Student: The target is a RelE/ParE family toxin from a Sphingopyxis type II toxin-antitoxin system: MKRVIWTEAAINDLHAIERYLVETYSPVFARQIIASLIEAAHWLLDHPHGGSPLQIEGWRKWRPRKSRHILIYRTANDGIEVLRVRQERNDWRPVPQD

The starting nanobody, numbered sequentially, is: QVQLVESGGGLVQAGGSLRLSCAASGFTVSDGNMHWYRQAPGKEREWVAAILGGKGKTHYADSVKGRFTISRDNAKNTVYLQMNSLKPEDTAVYYCNVFGTDTDGKVDLYWGQGTQVTVSS

All structures and changes in binding here are predictions, not measurements.

What do F99L and D108G do in CDR3?

Tutor: Together they are predicted to strengthen binding, making this candidate the running best. L99 keeps phenylalanine's contacts with target L14, H15 and I34, gives up E18, and adds a backbone hydrogen bond to H15. Position 108 only grazes target I38 either way. Binder H35 gains a hydrogen bond to target R31, while Y37 and W111 lose touch with it. Neither edit can be credited alone.

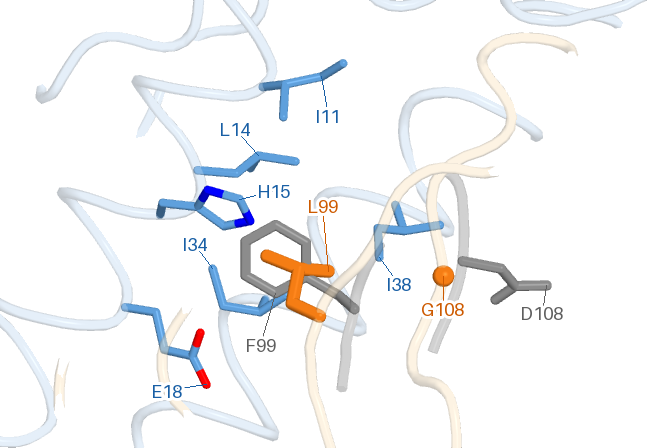
F99L and D108G near target L14, H15, I34 and I38, with old side chains gray, new ones orange and target residues blue. Throughout, dashed lines are the polar contacts of just the one model drawn; only those that persist from model to model count as bonds in the text.

Student: What about N33I in CDR1?

Tutor: Predicted affinity is higher, so the edit is carried forward. Asparagine hydrogen-bonds to target E18 and the backbone of H15. Isoleucine cannot, but it still rests against E18 and R19 and also reaches V22. Binder H35 and A50 now meet target P27, and W47 meets V28. The added nonpolar contact probably outweighs the lost hydrogen bonds, which water could partly replace.

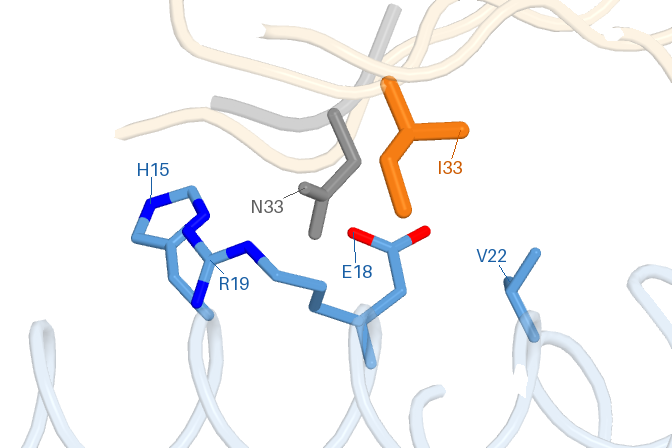
N33I beside target H15, E18, R19 and V22.

Student: And N97Q with V107Y in CDR3?

Tutor: Predicted binding is much weaker, and the running best stands. Y107 retains valine's contacts with target W6, I11, L14 and I38, and even hydrogen-bonds to H15. However, Q97 loses asparagine's hydrogen bond to target R31, and binder H35 loses its own. That disruption or tyrosine's bulk could be responsible.

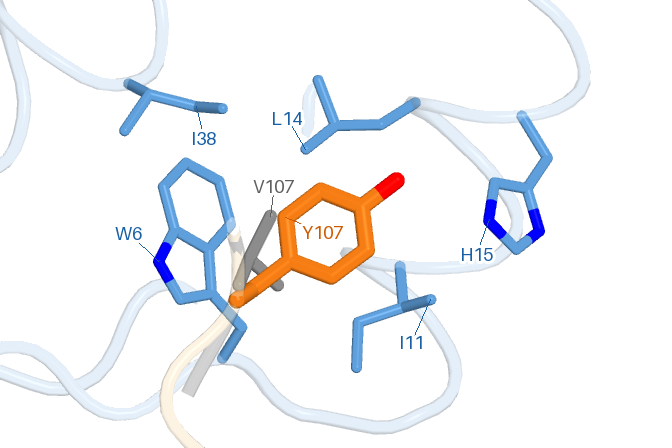
V107Y among target W6, I11, L14, H15 and I38.

Student: How do I33P, T101N, V107A and L109G fare?

Tutor: They rank far lower and are discarded. The candidate has no reliable placement on the target, so its contacts are unknown. All the replaced residues touch nonpolar target side chains: I33 at V22, T101 at I11, V107 around W6, and L109 at A35 and I38. Plausibly, too much packing disappears at once.

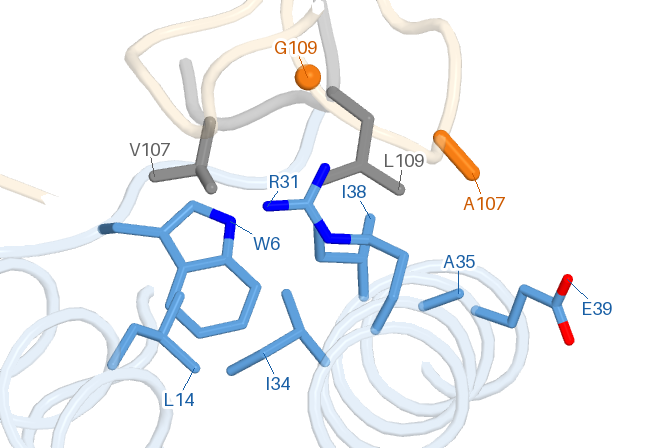
V107A and L109G laid onto the earlier design's pose, near target W6, L14, A35 and I38.

Student: What comes of D31Q, A50I, L52M and K106M?

Tutor: Predicted affinity is essentially unchanged, so none is kept. In CDR2, I50 adds target V22 to its P27 contact, and M52 adds R19 to V22 and E23. Meanwhile binder I33 loses V22 and H35 loses P27, so contacts may simply be changing hands. Q31 stays clear of the target, and M106 only skims it.

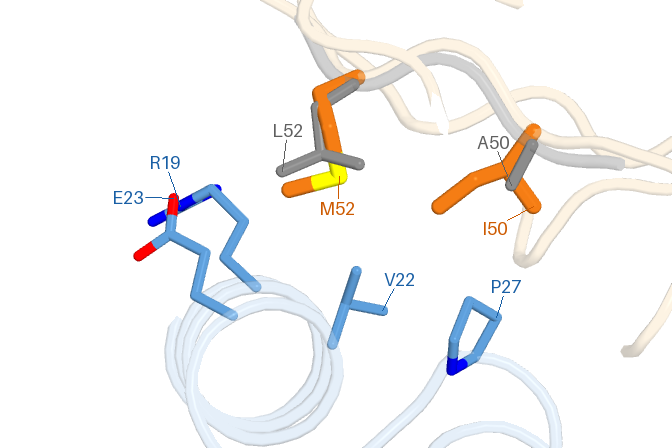
L52M and A50I beside target R19, V22, E23 and P27.

Student: What happens with H35E in CDR1?

Tutor: It is computed to be strongly unfavorable and is dropped. Histidine hydrogen-bonds to both target E18 and R31. Glutamate forms a salt bridge with R31 but puts negative charge beside E18. The binder shifts, losing contacts with target L14 and the backbone hydrogen bond from G105 to target W6. Between opposite charges, a side chain that can be neutral seems better suited.

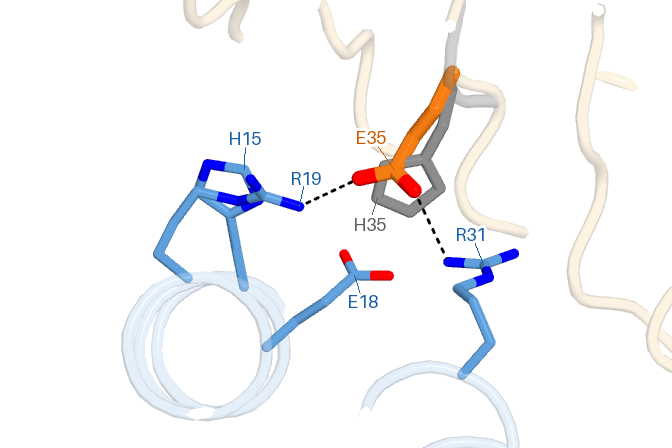
H35E near target E18 and R31, with the old binder laid onto the new pose.

Student: And G105R in CDR3?

Tutor: This candidate ranks higher and becomes the running best. Glycine offers only a backbone hydrogen bond to target W6. Arginine preserves it, lays its long side chain against I5 and W6, and forms a salt bridge with E81. The gain likely comes from adding packing and charge pairing without sacrificing an existing contact.

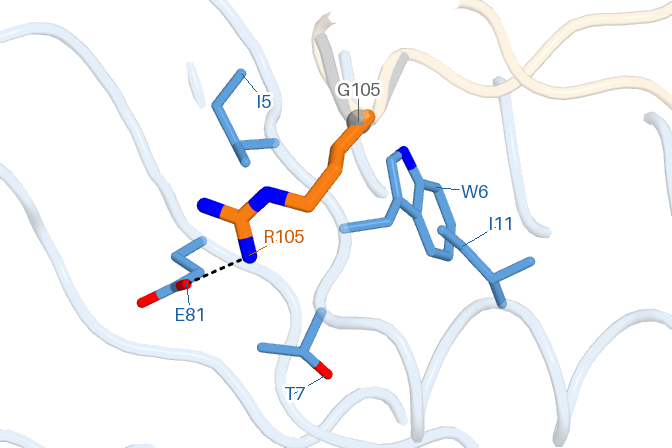
G105R beside target I5, W6 and E81.

Student: What about I33S with V107I?

Tutor: The pair is predicted to weaken binding sharply, so neither stays. I107 touches the same target residues as valine. S33 loses isoleucine's packing against target E18, R19 and V22, and binder L99 loses E18 too. The small, polar serine is the likelier cause, though crowding at 107 remains possible.

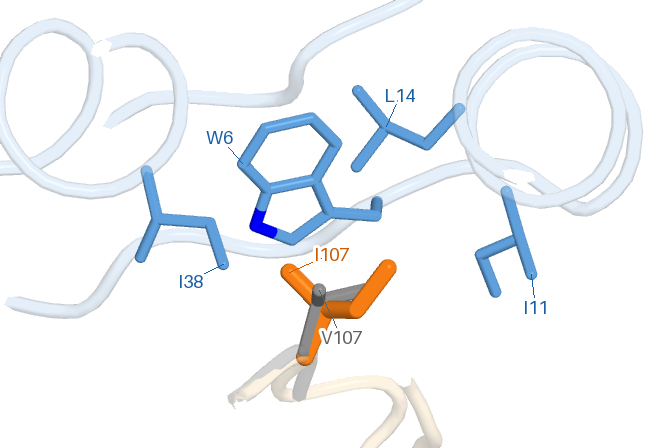
V107I among target W6, I11, L14 and I38.

Student: How do G32H, K55G, T101A and K106R do?

Tutor: Predicted binding is stronger, and all are carried forward. H32 brushes target H15, position 55 still makes no lasting contact, A101 touches target I11 as threonine does, and R106 leaves a positive charge near target R3. Binder R105 also reaches I11 now. These modest changes do not clearly explain the gain or single out an edit.

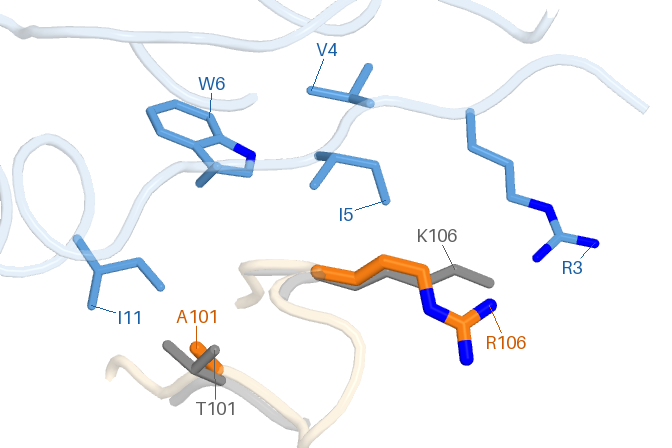
K106R and T101A near target R3, W6 and I11.

Student: What does G53P do in CDR2?

Tutor: It ranks about level with the running best and is not kept. Glycine has no lasting target contact and proline just grazes R19, while binder H35 loses its packing against target R31. The loop seems to tolerate the stiffer residue without benefiting.

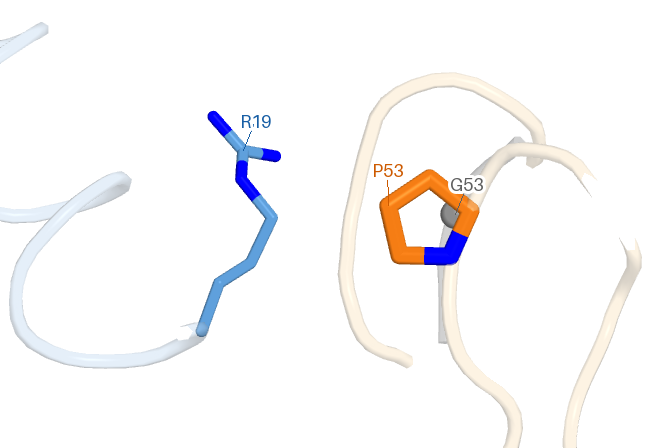
G53P near target R19.

Student: And H59Y, also in CDR2?

Tutor: Predicted affinity holds steady, so H59 stays. Either ring sits against target V22 and P27, and tyrosine's hydroxyl gains no partner. They appear to do the same job.

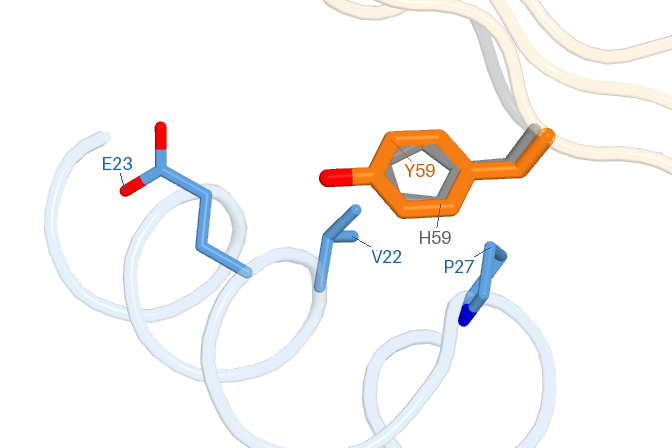
H59Y beside target V22, E23 and P27.

Student: What about L99Y with R106H?

Tutor: Predicted affinity is far lower, and both are rejected. H106 relieves the like-charge pairing with target R3. But Y99 abandons leucine's contacts with target L14 and H15 and meets R31 instead, while binder H35 loses its hydrogen bond to E18. The larger, hydroxyl-bearing ring may fit poorly here, though its effect is not isolated.

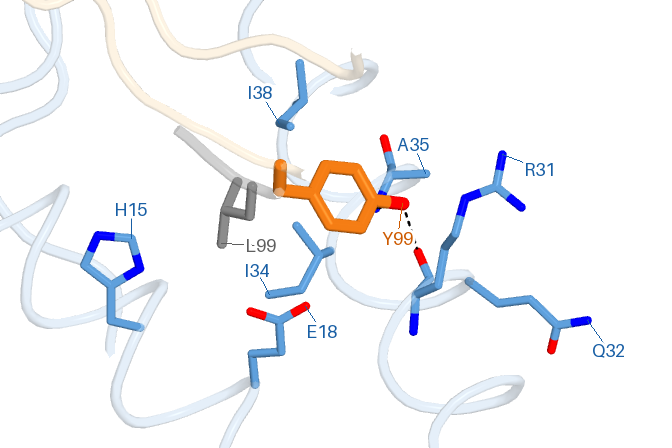
L99Y among target H15, E18, R31 and I34.

Student: How does D104R in CDR3 compare?

Tutor: Predicted binding is about the same, and D104 remains. Aspartate skims target I5, whereas arginine brings positive charge near target R3. Any repulsion seems cheap, perhaps because water screens it.

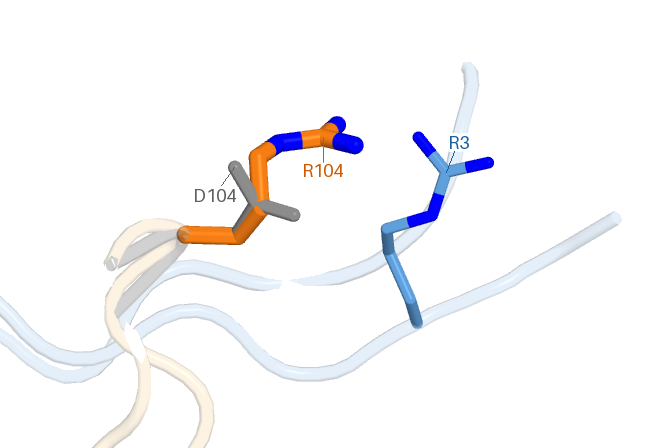
D104R near target R3.

Student: And I33N, A101S, D104E and R105G together?

Tutor: The set is computed to be highly unfavorable and is discarded. E104 gains a salt bridge with target R3, and S101 still touches I11. However, N33 loses target R19 and V22, and G105 keeps only its backbone hydrogen bond, surrendering the packing and the E81 salt bridge. Both reverse edits that helped individually, which probably explains the drop.

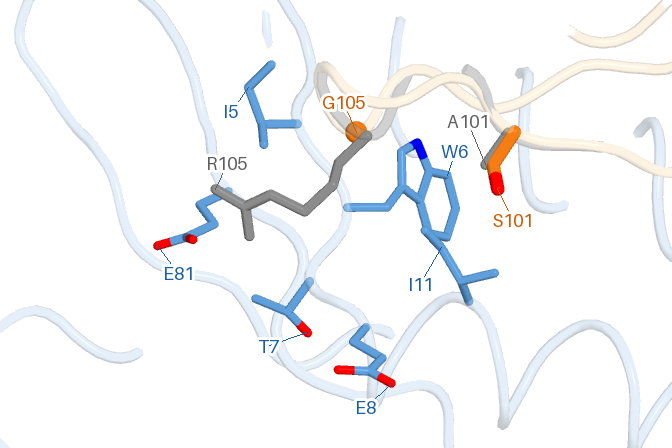
R105G and A101S near target I5, W6, I11 and E81.

Student: What follows from L52R, G53P, N97Q and G108P?

Tutor: This candidate ranks far lower, leaving the running best in place. R52 keeps leucine's contacts with target V22 and E23, P53 grazes R19, and P108 adds packing on W6 and I38. Yet positions 97 and 35 both lose their hydrogen bonds to target R31, as in the earlier N97Q candidate, and binder A101 loses target I11. The repetition casts suspicion on N97Q, but it never appears alone.

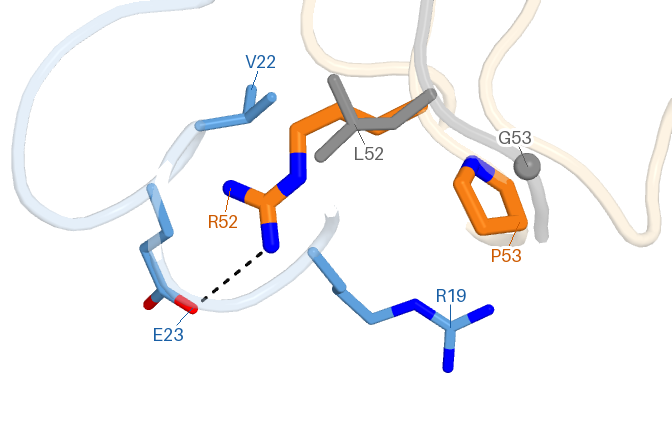
L52R and G53P near target R19, V22 and E23.

Student: What about T103S in CDR3?

Tutor: The ranking hardly moves, so T103 stays. Neither residue holds a contact with the target, so the missing methyl group presumably matters little, although binder A50 loses touch with target P27.

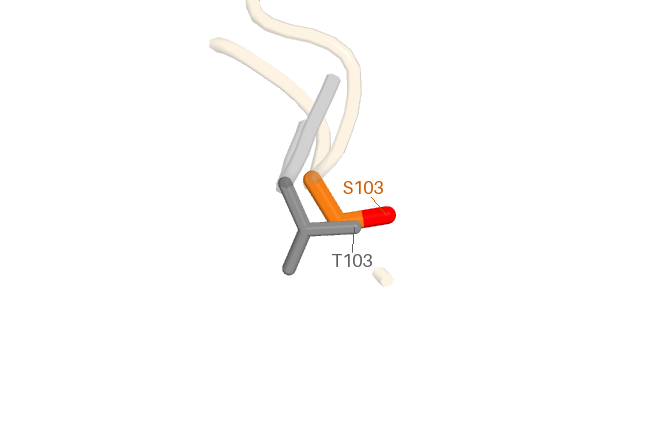
T103S, with no target residue close enough to be drawn.

Student: And L52I in CDR2?

Tutor: It is computed to be neutral and is not adopted. Both isomers lie against target V22 and E23, suggesting that the position of the branch is unimportant here.

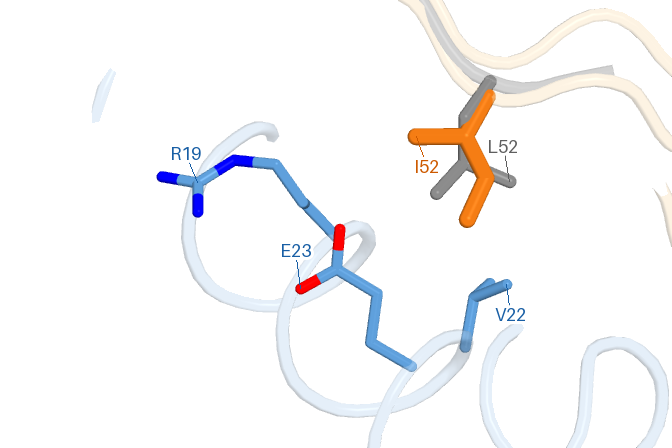
L52I beside target R19, V22 and E23.

Student: Which design is best overall?

Tutor: The one carrying G32H, N33I, K55G, F99L, T101A, G105R, K106R and D108G. Its predicted binding is far stronger than the starting nanobody's, and its interface is modelled with confidence: QVQLVESGGGLVQAGGSLRLSCAASGFTVSDHIMHWYRQAPGKEREWVAAILGGGGKTHYADSVKGRFTISRDNAKNTVYLQMNSLKPEDTAVYYCNVLGADTDRRVGLYWGQGTQVTVSS

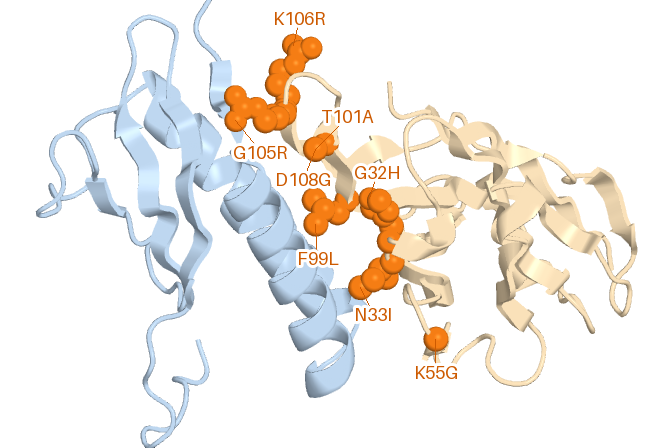
The final complex, with the target pale blue, the binder pale orange and side chains that differ from the start as orange spheres.

Student: What does this target want from a binder?

Tutor: The predictions favor nonpolar cover for its helices. Binder I33 reaches target V22, flanked by W47, A50, L52 and H59 around V22, P27 and V28. In CDR3, aliphatic L99, V107 and L109 cover the patch formed by target W6, I11, L14, I34 and I38.

They also favor specific polar partners: histidine at 35 between target E18 and R31, asparagine at 97 for R31, and arginine at 105, joining the backbone of W6 while reaching E81. Positions 52, 53, 59, 103 and 104 tolerate some change without gain.

They disfavor glutamate at 35 and stripping several packing side chains at once. Less certainly, since these come with other edits, they argue against small polar residues at 33, glutamine at 97, and tyrosine at 99 or 107.